# Mutating a nanobody against a Spirurina Skp1-related protein

The target is a Skp1-related protein from Spirurina, possibly a single domain of it.

Target sequence: MSETEVTQSDKRSINLLTIDGVKIRVDMDVISQSKTIRNMLTDLLIDQVDDSQPAFDLPIQLPASTMKKVLEWCEHQVHLEPNMIDSEEQKSWKNSFLNLPDCNQLFELVQAANYLDVGDLLSAGCKTIAALIKGKSVEELREFFHIENDFTPEEEARVREENAWCEM

Starting nanobody, numbered sequentially along the chain: QVKLQESGGGLVQPGGSLRLSCASSVPILEFNVMGWYRQAPGKQRELVAGITIRDRISYADSVKGRFTISRDDAKNTVFLQMNSLTTEDTAVYYCNARPAGGGPDDAYWGQGTQVTVSS

Co-folded model of the target and the binder:
């Protein structure tokens, strides 16, 4: 075998334990795209004497379905060749990946990317939301988000602020 | 703060060789991709060679077969071996590293090292 595997103390993967009890085994370089998880792992190594265990269960406050969607993005990114960064194929893949059946799934994915601090996914997700809500009236936004007609003034202001928050 | 330090640039005759190094202040395993860009006067910055954490490598067409990128995780360093240099390789060469999970605007850049190929 010609290439030496990249190793850090021989650890190659961890288990993510989702809130619905699913264990997801993931390679370290895949999940290191989450700054939140990187920080958790750094803190644990600081608190531990040795790294003698080959696998570690890391609790994650996300359901498995959402976590797997984030991991699909991260898996795609680690397999990219360097010259694909600005390719039309990559742009098409991102658009297809974020073209979800309903906006609640897109919101859940963007919220998960924010919680996990997967910056690339968060940015792409916010651009997608911004494109979907561009030029919509308050009434159209209610239908888009399936929000009932009981907005308080405070909630209406928050919806408008979220519109501005997601712009690039 | 992450810092990338290039070295190995200089003046060389056509047909000559240079080896560029880019030392990182943090483990290079924290980056999904590292590589070398170059910018000649009056031209846009272009990717010369890149290498990912999974050892996937890309080269610009103009340098294929002449340049070789490699990395040494123990030294936190990425190298660019440049052989059979021509005057068209004259440029400032920049080290670039994209953090895991980051977009293009999150990349770290070195200060650049001048490579001049001249008789």
């Amino acid at each position: 075998m010609s290439e030496t595997e990249v190793t850090q103390s021989d650890k190659r993967s961890i288990n993510l334990l989702t809130i619905d009890g699913v264990k997801i085994r993931v390679d370290m370089d895949v999940i290191s795209q989450s700054k939140t998880i990187r920080n958790m792992l750094t803190d644990l190594l600081i608190d531990q004497v040795d790294d003698s265990q080959p696998a570690f269960d890391l609790p994650i406050q996300l359901p498995a379905s959402t976590m797997k969607k984030v991991l699909e993005w991260c898996e795609h990114q680690v397999h990219l060749e360097p010259n694909m960064i600005d390719s039309e194929e990559q742009k098409s893949w991102k658009n297809s990946f974020l073209n979800l059946p309903d906006c609640n799934q897109l919101f859940e994915l963007v919220q998960a990317a924010n919680y996990l601090d997967v910056g690339d996914l968060l940015s792409a997700g916010c651009k997608t939301i911004a494109a979907l809500i561009k030029g919509k009236s308050v009434e159209e936004l209610r239908e888009f988000f399936h929000i009932e007609n009981d907005f308080t003034p405070e909630e209406e202001a928050r919806v408008r602020e979220e519109n501005a928050w997601c712009e690039m | 703060q992450v810092k990338l330090q290039e070295s190995g640039g200089g003046l060389v005759q056509p047909g000559g060789s240079l080896r560029l190094s880019c030392a990182s202040s943090v483990p290079i395993l924290e980056f999904n991709v590292m590589g070398w860009y170059r910018q000649a006067p009056g031209k846009q910055r272009e990717l010369v060679a890149g290498i990912t954490i999974r050892d996937r490598i890309s080269y610009a067409d103009s340098v294929k077969g002449r340049f070789t990128i490699s990395r040494d995780d123990a030294k936190n360093t990425v190298f660019l071996q440049m052989n059979s240099l021509t005057t068209e390789d004259t440029a400032v060469y920049y080290c670039n590293a994209r953090p895991a999970g980051g977009g293009p605007d999150d990349a770290y850049w070195g200060q650049g090292t001048q490579v001049t190929v001249s008789s």

Every structure and binding outcome here is a prediction from a modelled interface, not a measurement.

## Step 1: N32→L/I53→V

In the binder's CDR1, N32 only grazes target Q33, Q77 and V78, while I53 in CDR2 rests against target D29. With N32→L/I53→V, binding is expected to increase over the starting design, making this the running best.

L32 now packs against Q77 and V78, and V53 keeps the D29 contact. Leucine probably suits the nonpolar V78 better than asparagine does, although neither mutation is tested alone.

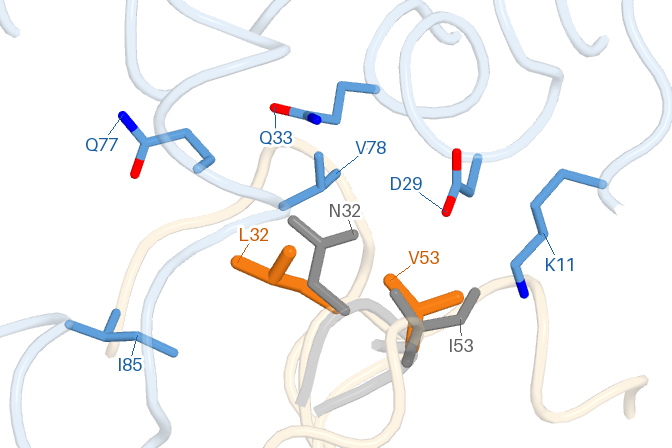
N32→L/I53→V near target D29, Q77 and V78, with old side chains gray, new ones orange and target residues blue. Throughout, dashed lines are the polar contacts of just the one model drawn; the text follows the consensus of the predictions, so the two can differ.

## Step 2: R54→K/P104→H

Binder R54 in CDR2 forms salt bridges with target D27 and D29 and leans on V78. P104 in CDR3 just brushes target D86. The predicted effect of R54→K/P104→H is strongly unfavorable, and the pair is dropped.

K54 keeps the bridges and packing, H104 has no stable contact, and binder R56 gains packing against target H79. These contacts don't explain so large a loss, which could come from either mutation.

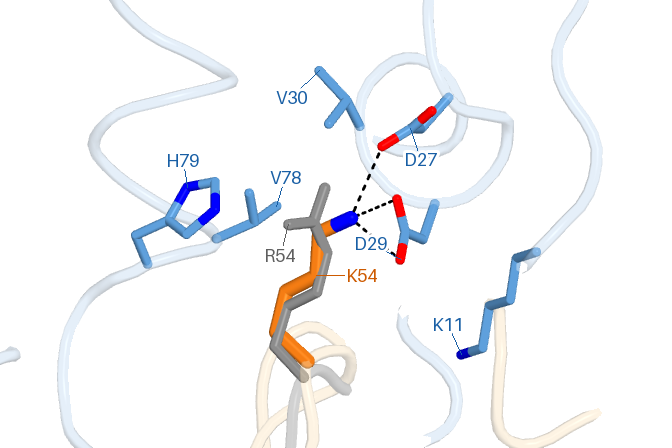
R54→K beside target D27, D29, V78 and H79.

## Step 3: L32→R

Binder L32 sits against target Q77 and V78. The L32→R mutant is predicted to be affinity-reducing, so leucine stays.

R32 reaches instead to target I85 and forms a salt bridge with D120. The new charge pair apparently fails to repay the lost packing, perhaps because charged groups must shed water to meet.

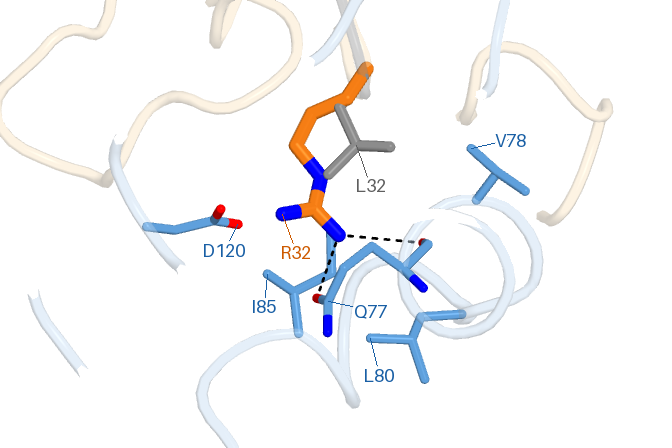
L32→R among target Q77, V78, I85 and D120.

## Step 4: R54→F/G101→H

Binder R54 pairs with target D27 and D29, and G101 in CDR3 makes a backbone-to-backbone hydrogen bond with target D120. Once R54→F/G101→H is introduced, the nanobody is predicted to become a far weaker binder. Neither mutation is kept.

The variant cannot be placed reliably on the target. Phenylalanine cannot form salt bridges, and histidine may crowd the close backbone approach that glycine allows, so either could be responsible.

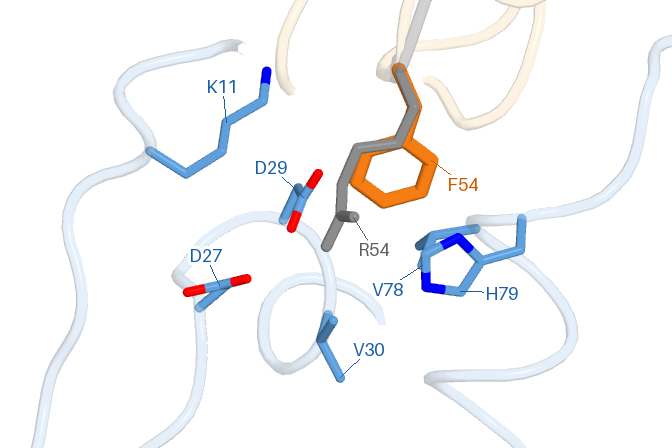
R54→F laid onto the earlier design's pose, near target D27, D29 and V78.

## Step 5: T52→M/R56→Y

In the binder's CDR2, T52 touches target P82, while R56 lies against target E81 and hydrogen-bonds to the H79 backbone. With T52→M/R56→Y, binding is expected to fall far below that of the running best, which stands.

No trustworthy binding arrangement emerges. A long methionine or a rigid aromatic ring might fit poorly along this stretch of the target, but their effects can't be separated.

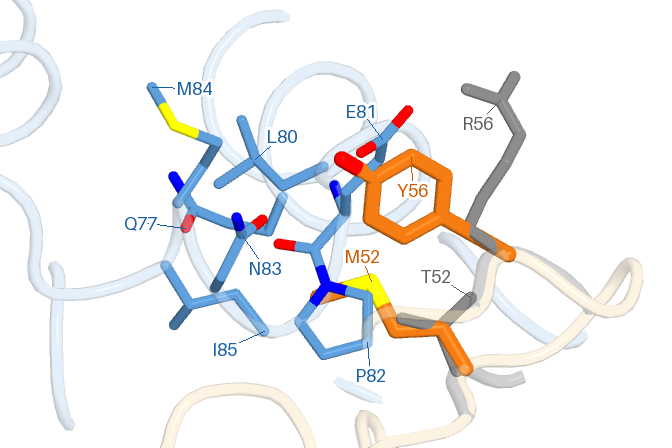
T52→M/R56→Y superimposed on the earlier design's pose, by target E81 and P82.

## Step 6: R56→W/S58→G

Binder R56 contacts target H79 and E81. Its CDR2 neighbor S58 nestles against target P82 and N83, hydrogen-bonding to both the backbone and side chain of N83. The computed effect of R56→W/S58→G on binding is highly unfavorable, and both are discarded.

The complex is too uncertain to read contacts from. Glycine removes the serine hydroxyl and adds flexibility, which may be costly, and tryptophan's bulk could also contribute.

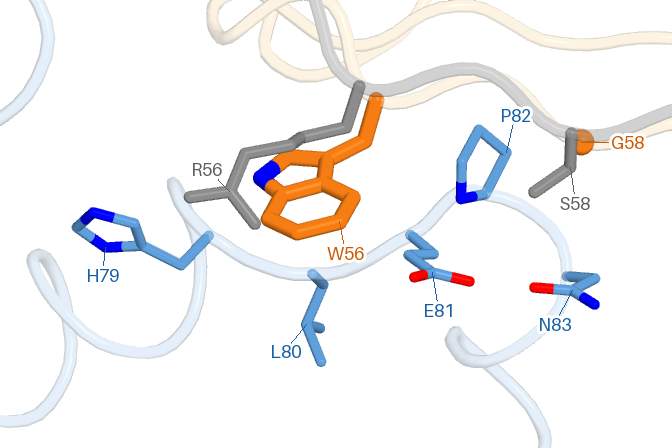
R56→W/S58→G alongside target H79, E81, P82 and N83.

## Step 7: R56→I

This time binder R56, with its hydrogen bond to the target H79 backbone and its contact with E81, changes alone. R56→I is classed as affinity-enhancing in the prediction and joins the running best.

I56 gives up the hydrogen bond but packs against both H79 and E81, and binder framework residue L47 picks up a contact with target N83. A compact hydrophobic shape seems more useful here than a positive charge, even beside a glutamate.

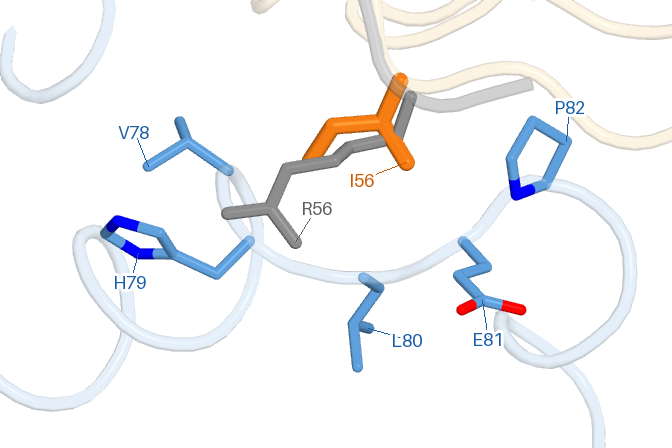
R56→I next to target H79, L80 and E81.

## Step 8: L29→S

Binder L29 in CDR1 has no lasting contact with the target. With L29→S in place, the nanobody is predicted to bind neither more tightly nor more weakly, and the running best keeps leucine.

Serine makes no steady contact either, which probably explains why trading a greasy side chain for a small polar one matters so little.

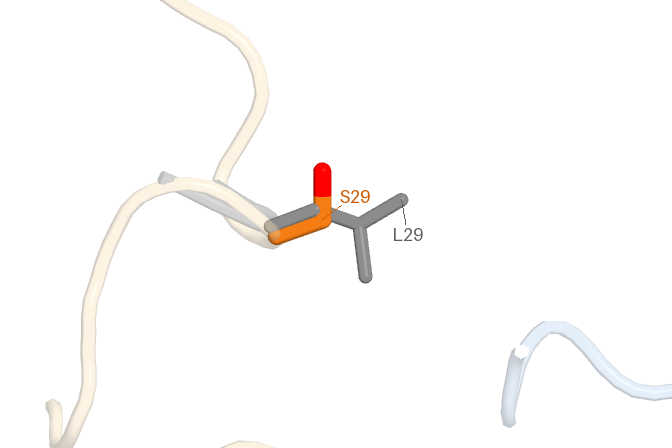
L29→S, with no target residue close enough to draw.

## Step 9: E30→S

The next CDR1 residue, binder E30, also lacks a steady partner on the target. For E30→S, binding is expected to stay about level with the running best, and the mutation is not carried forward.

S30 likewise stays out of the interface, suggesting that the negative charge here contributes little.

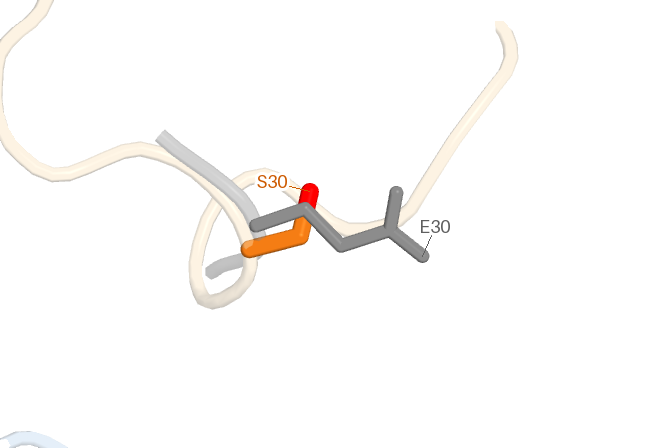
E30→S, with no target residue within drawing range.

## Step 10: R54→Y/I57→F

In the running best, binder R54 bridges to target D27 and D29, touches V78 and hydrogen-bonds to H79. I57, also in CDR2, only skims target P82. The modelled effect of R54→Y/I57→F on binding is severely unfavorable, so the pair is set aside.

There is no dependable pose to inspect. Losing the positive charge beside two aspartates is a plausible cause, though the new phenylalanine cannot be cleared.

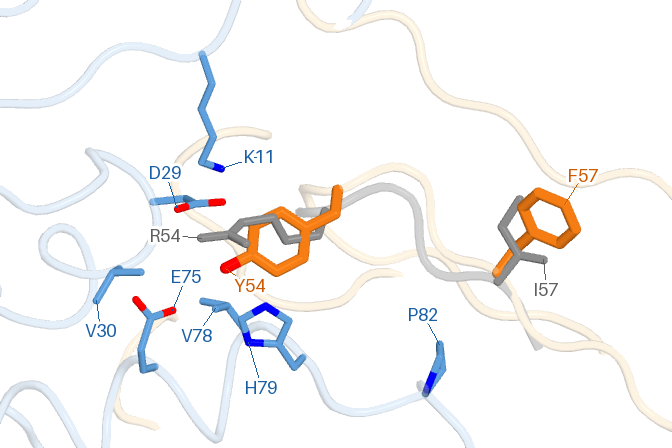
R54→Y/I57→F overlaid on the earlier design's pose, with target D29, V78, H79 and P82.

## Step 11: A100→L/A107→D

Both positions lie in the binder's CDR3, where A100 touches target Q33 and A107 has no regular target contact. The A100→L/A107→D mutant is predicted to be affinity-enhancing and becomes the running best.

L100 covers target S32 as well as Q33, while D107 remains without a partner. Leucine's longer reach is the visible explanation, since even polar residues offer carbon atoms to pack against, but an indirect effect of D107 is possible.

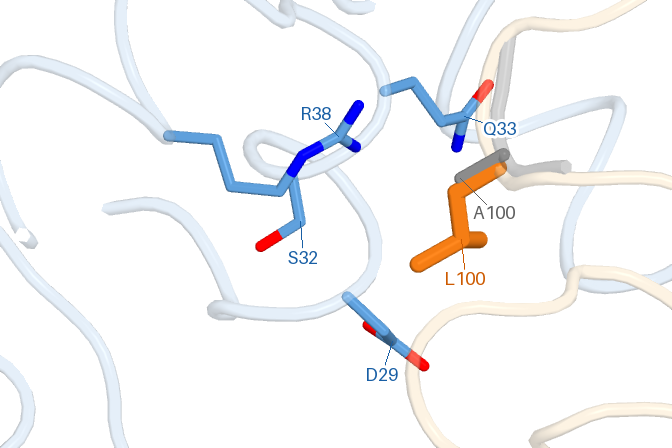
A100→L near target S32, Q33 and R38.

## Step 12: L32→S/I56→V

Binder L32 lies against target Q77 and V78, and binder I56 against target H79 and E81. Once L32→S/I56→V is introduced, the nanobody is expected to be a weaker binder, so the running best is unchanged.

S32 makes no steady contact, V56 reaches only E81, and binder V53 loses its contact with target D29. Both replacements appear too short to preserve the packing, though their shares of the loss are unknown.

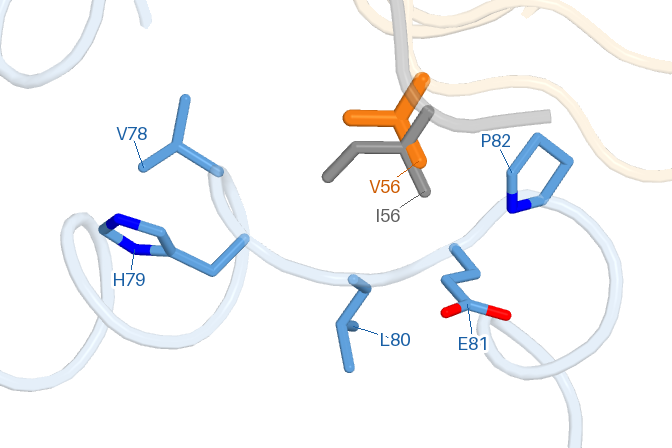
I56→V beside target H79 and E81.

## Step 13: I57→V/R98→S

Binder I57 makes only glancing contact with target P82, whereas R98 in CDR3 forms a salt bridge with target D86. With I57→V/R98→S, predicted binding drops sharply relative to the running best, and neither is retained.

The variant has no well-defined placement on the target. Serine cannot replace the charge pair with D86, which makes it the likelier cause, but this step doesn't isolate it.

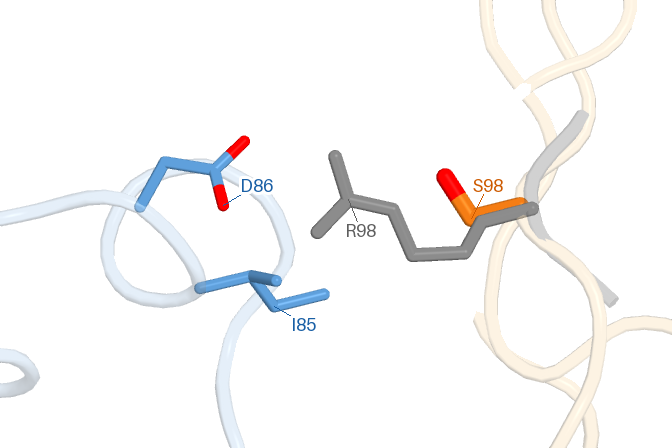
R98→S laid onto the earlier design's pose, next to target I85 and D86.

## Step 14: V53→F/I56→T

In the binder's CDR2, V53 touches target D29, and I56 spans target H79 and E81. The predicted effect of V53→F/I56→T on binding is unfavorable, and the pair is left behind.

F53 keeps D29 and adds target V78, but binder L32 loses its packing against Q77 and V78, and T56 contacts only E81. The ring may displace L32 from their shared patch, while the smaller, more polar threonine may cover too little surface.

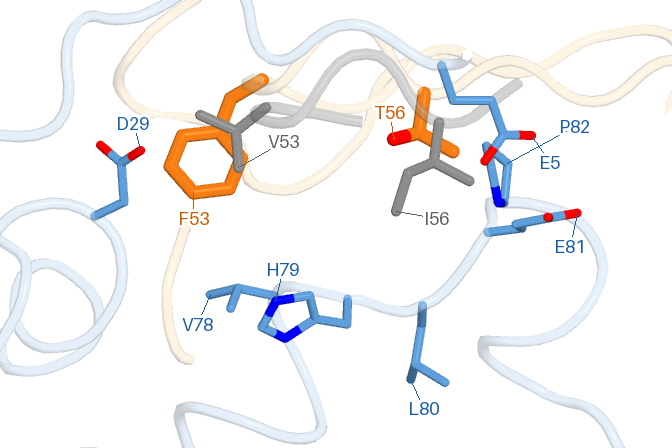
V53→F/I56→T among target D29, V78, H79 and E81.

## Step 15: P104→D

Binder P104 sits at the fringe of the interface, lightly brushing target D86 and D120. P104→D is predicted to be roughly affinity-neutral, so proline stays.

D104 puts a negative charge close to D86. Any repulsion seems small, perhaps because water screens it at this peripheral position.

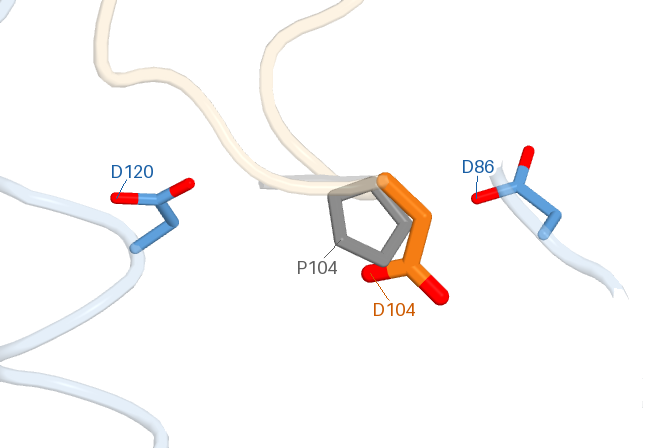
P104→D near target D86 and D120.

## The final design and what the target wants

The overall best design carries N32→L/I53→V/R56→I/A100→L/A107→D. It is predicted to bind far better than the start, with a confidently modelled interface.

Final sequence: QVKLQESGGGLVQPGGSLRLSCASSVPILEFLVMGWYRQAPGKQRELVAGITVRDIISYADSVKGRFTISRDDAKNTVFLQMNSLTTEDTAVYYCNARPLGGGPDDDYWGQGTQVTVSS

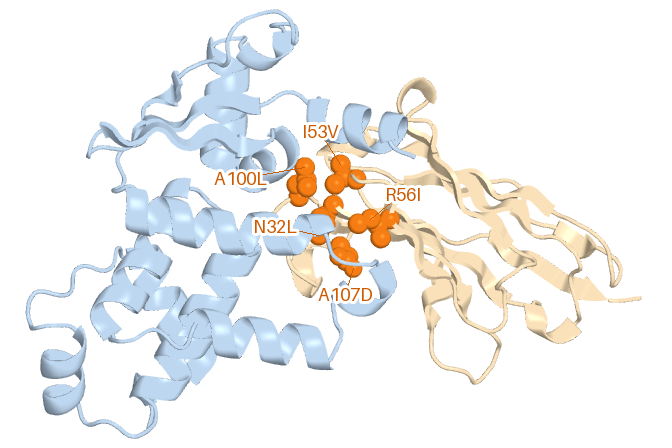
The whole final complex, with the target pale blue, the binder pale orange and side chains that differ from the start as orange spheres.

The predictions favor medium-sized aliphatic side chains around a preserved set of polar contacts. That means binder leucine at 32 against target Q77 and V78, valine at 53 against D29, isoleucine at 56 across H79 and E81, and leucine at 100 over S32 and Q33. Only the gain at 56 comes from a single mutation. Binder V33, L47 and T52 add packing along target P82, N83 and I85.

The favored designs also keep binder R54 facing target D27 and D29, and binder R98 facing target D86. They retain the small S58, which hydrogen-bonds to target N83, and G101, whose backbone pairs with target G119 and D120. Every variant that alters one of these has far weaker predicted binding, even with lysine at 54, although each carries a second mutation.

The predictions argue against arginine at binder position 32. More tentatively, because the mutations come in pairs, they disfavor shrinking 32 or 56 and adding aromatic rings to CDR2. The mutations tried at binder positions 29, 30 and 104 make little predicted difference.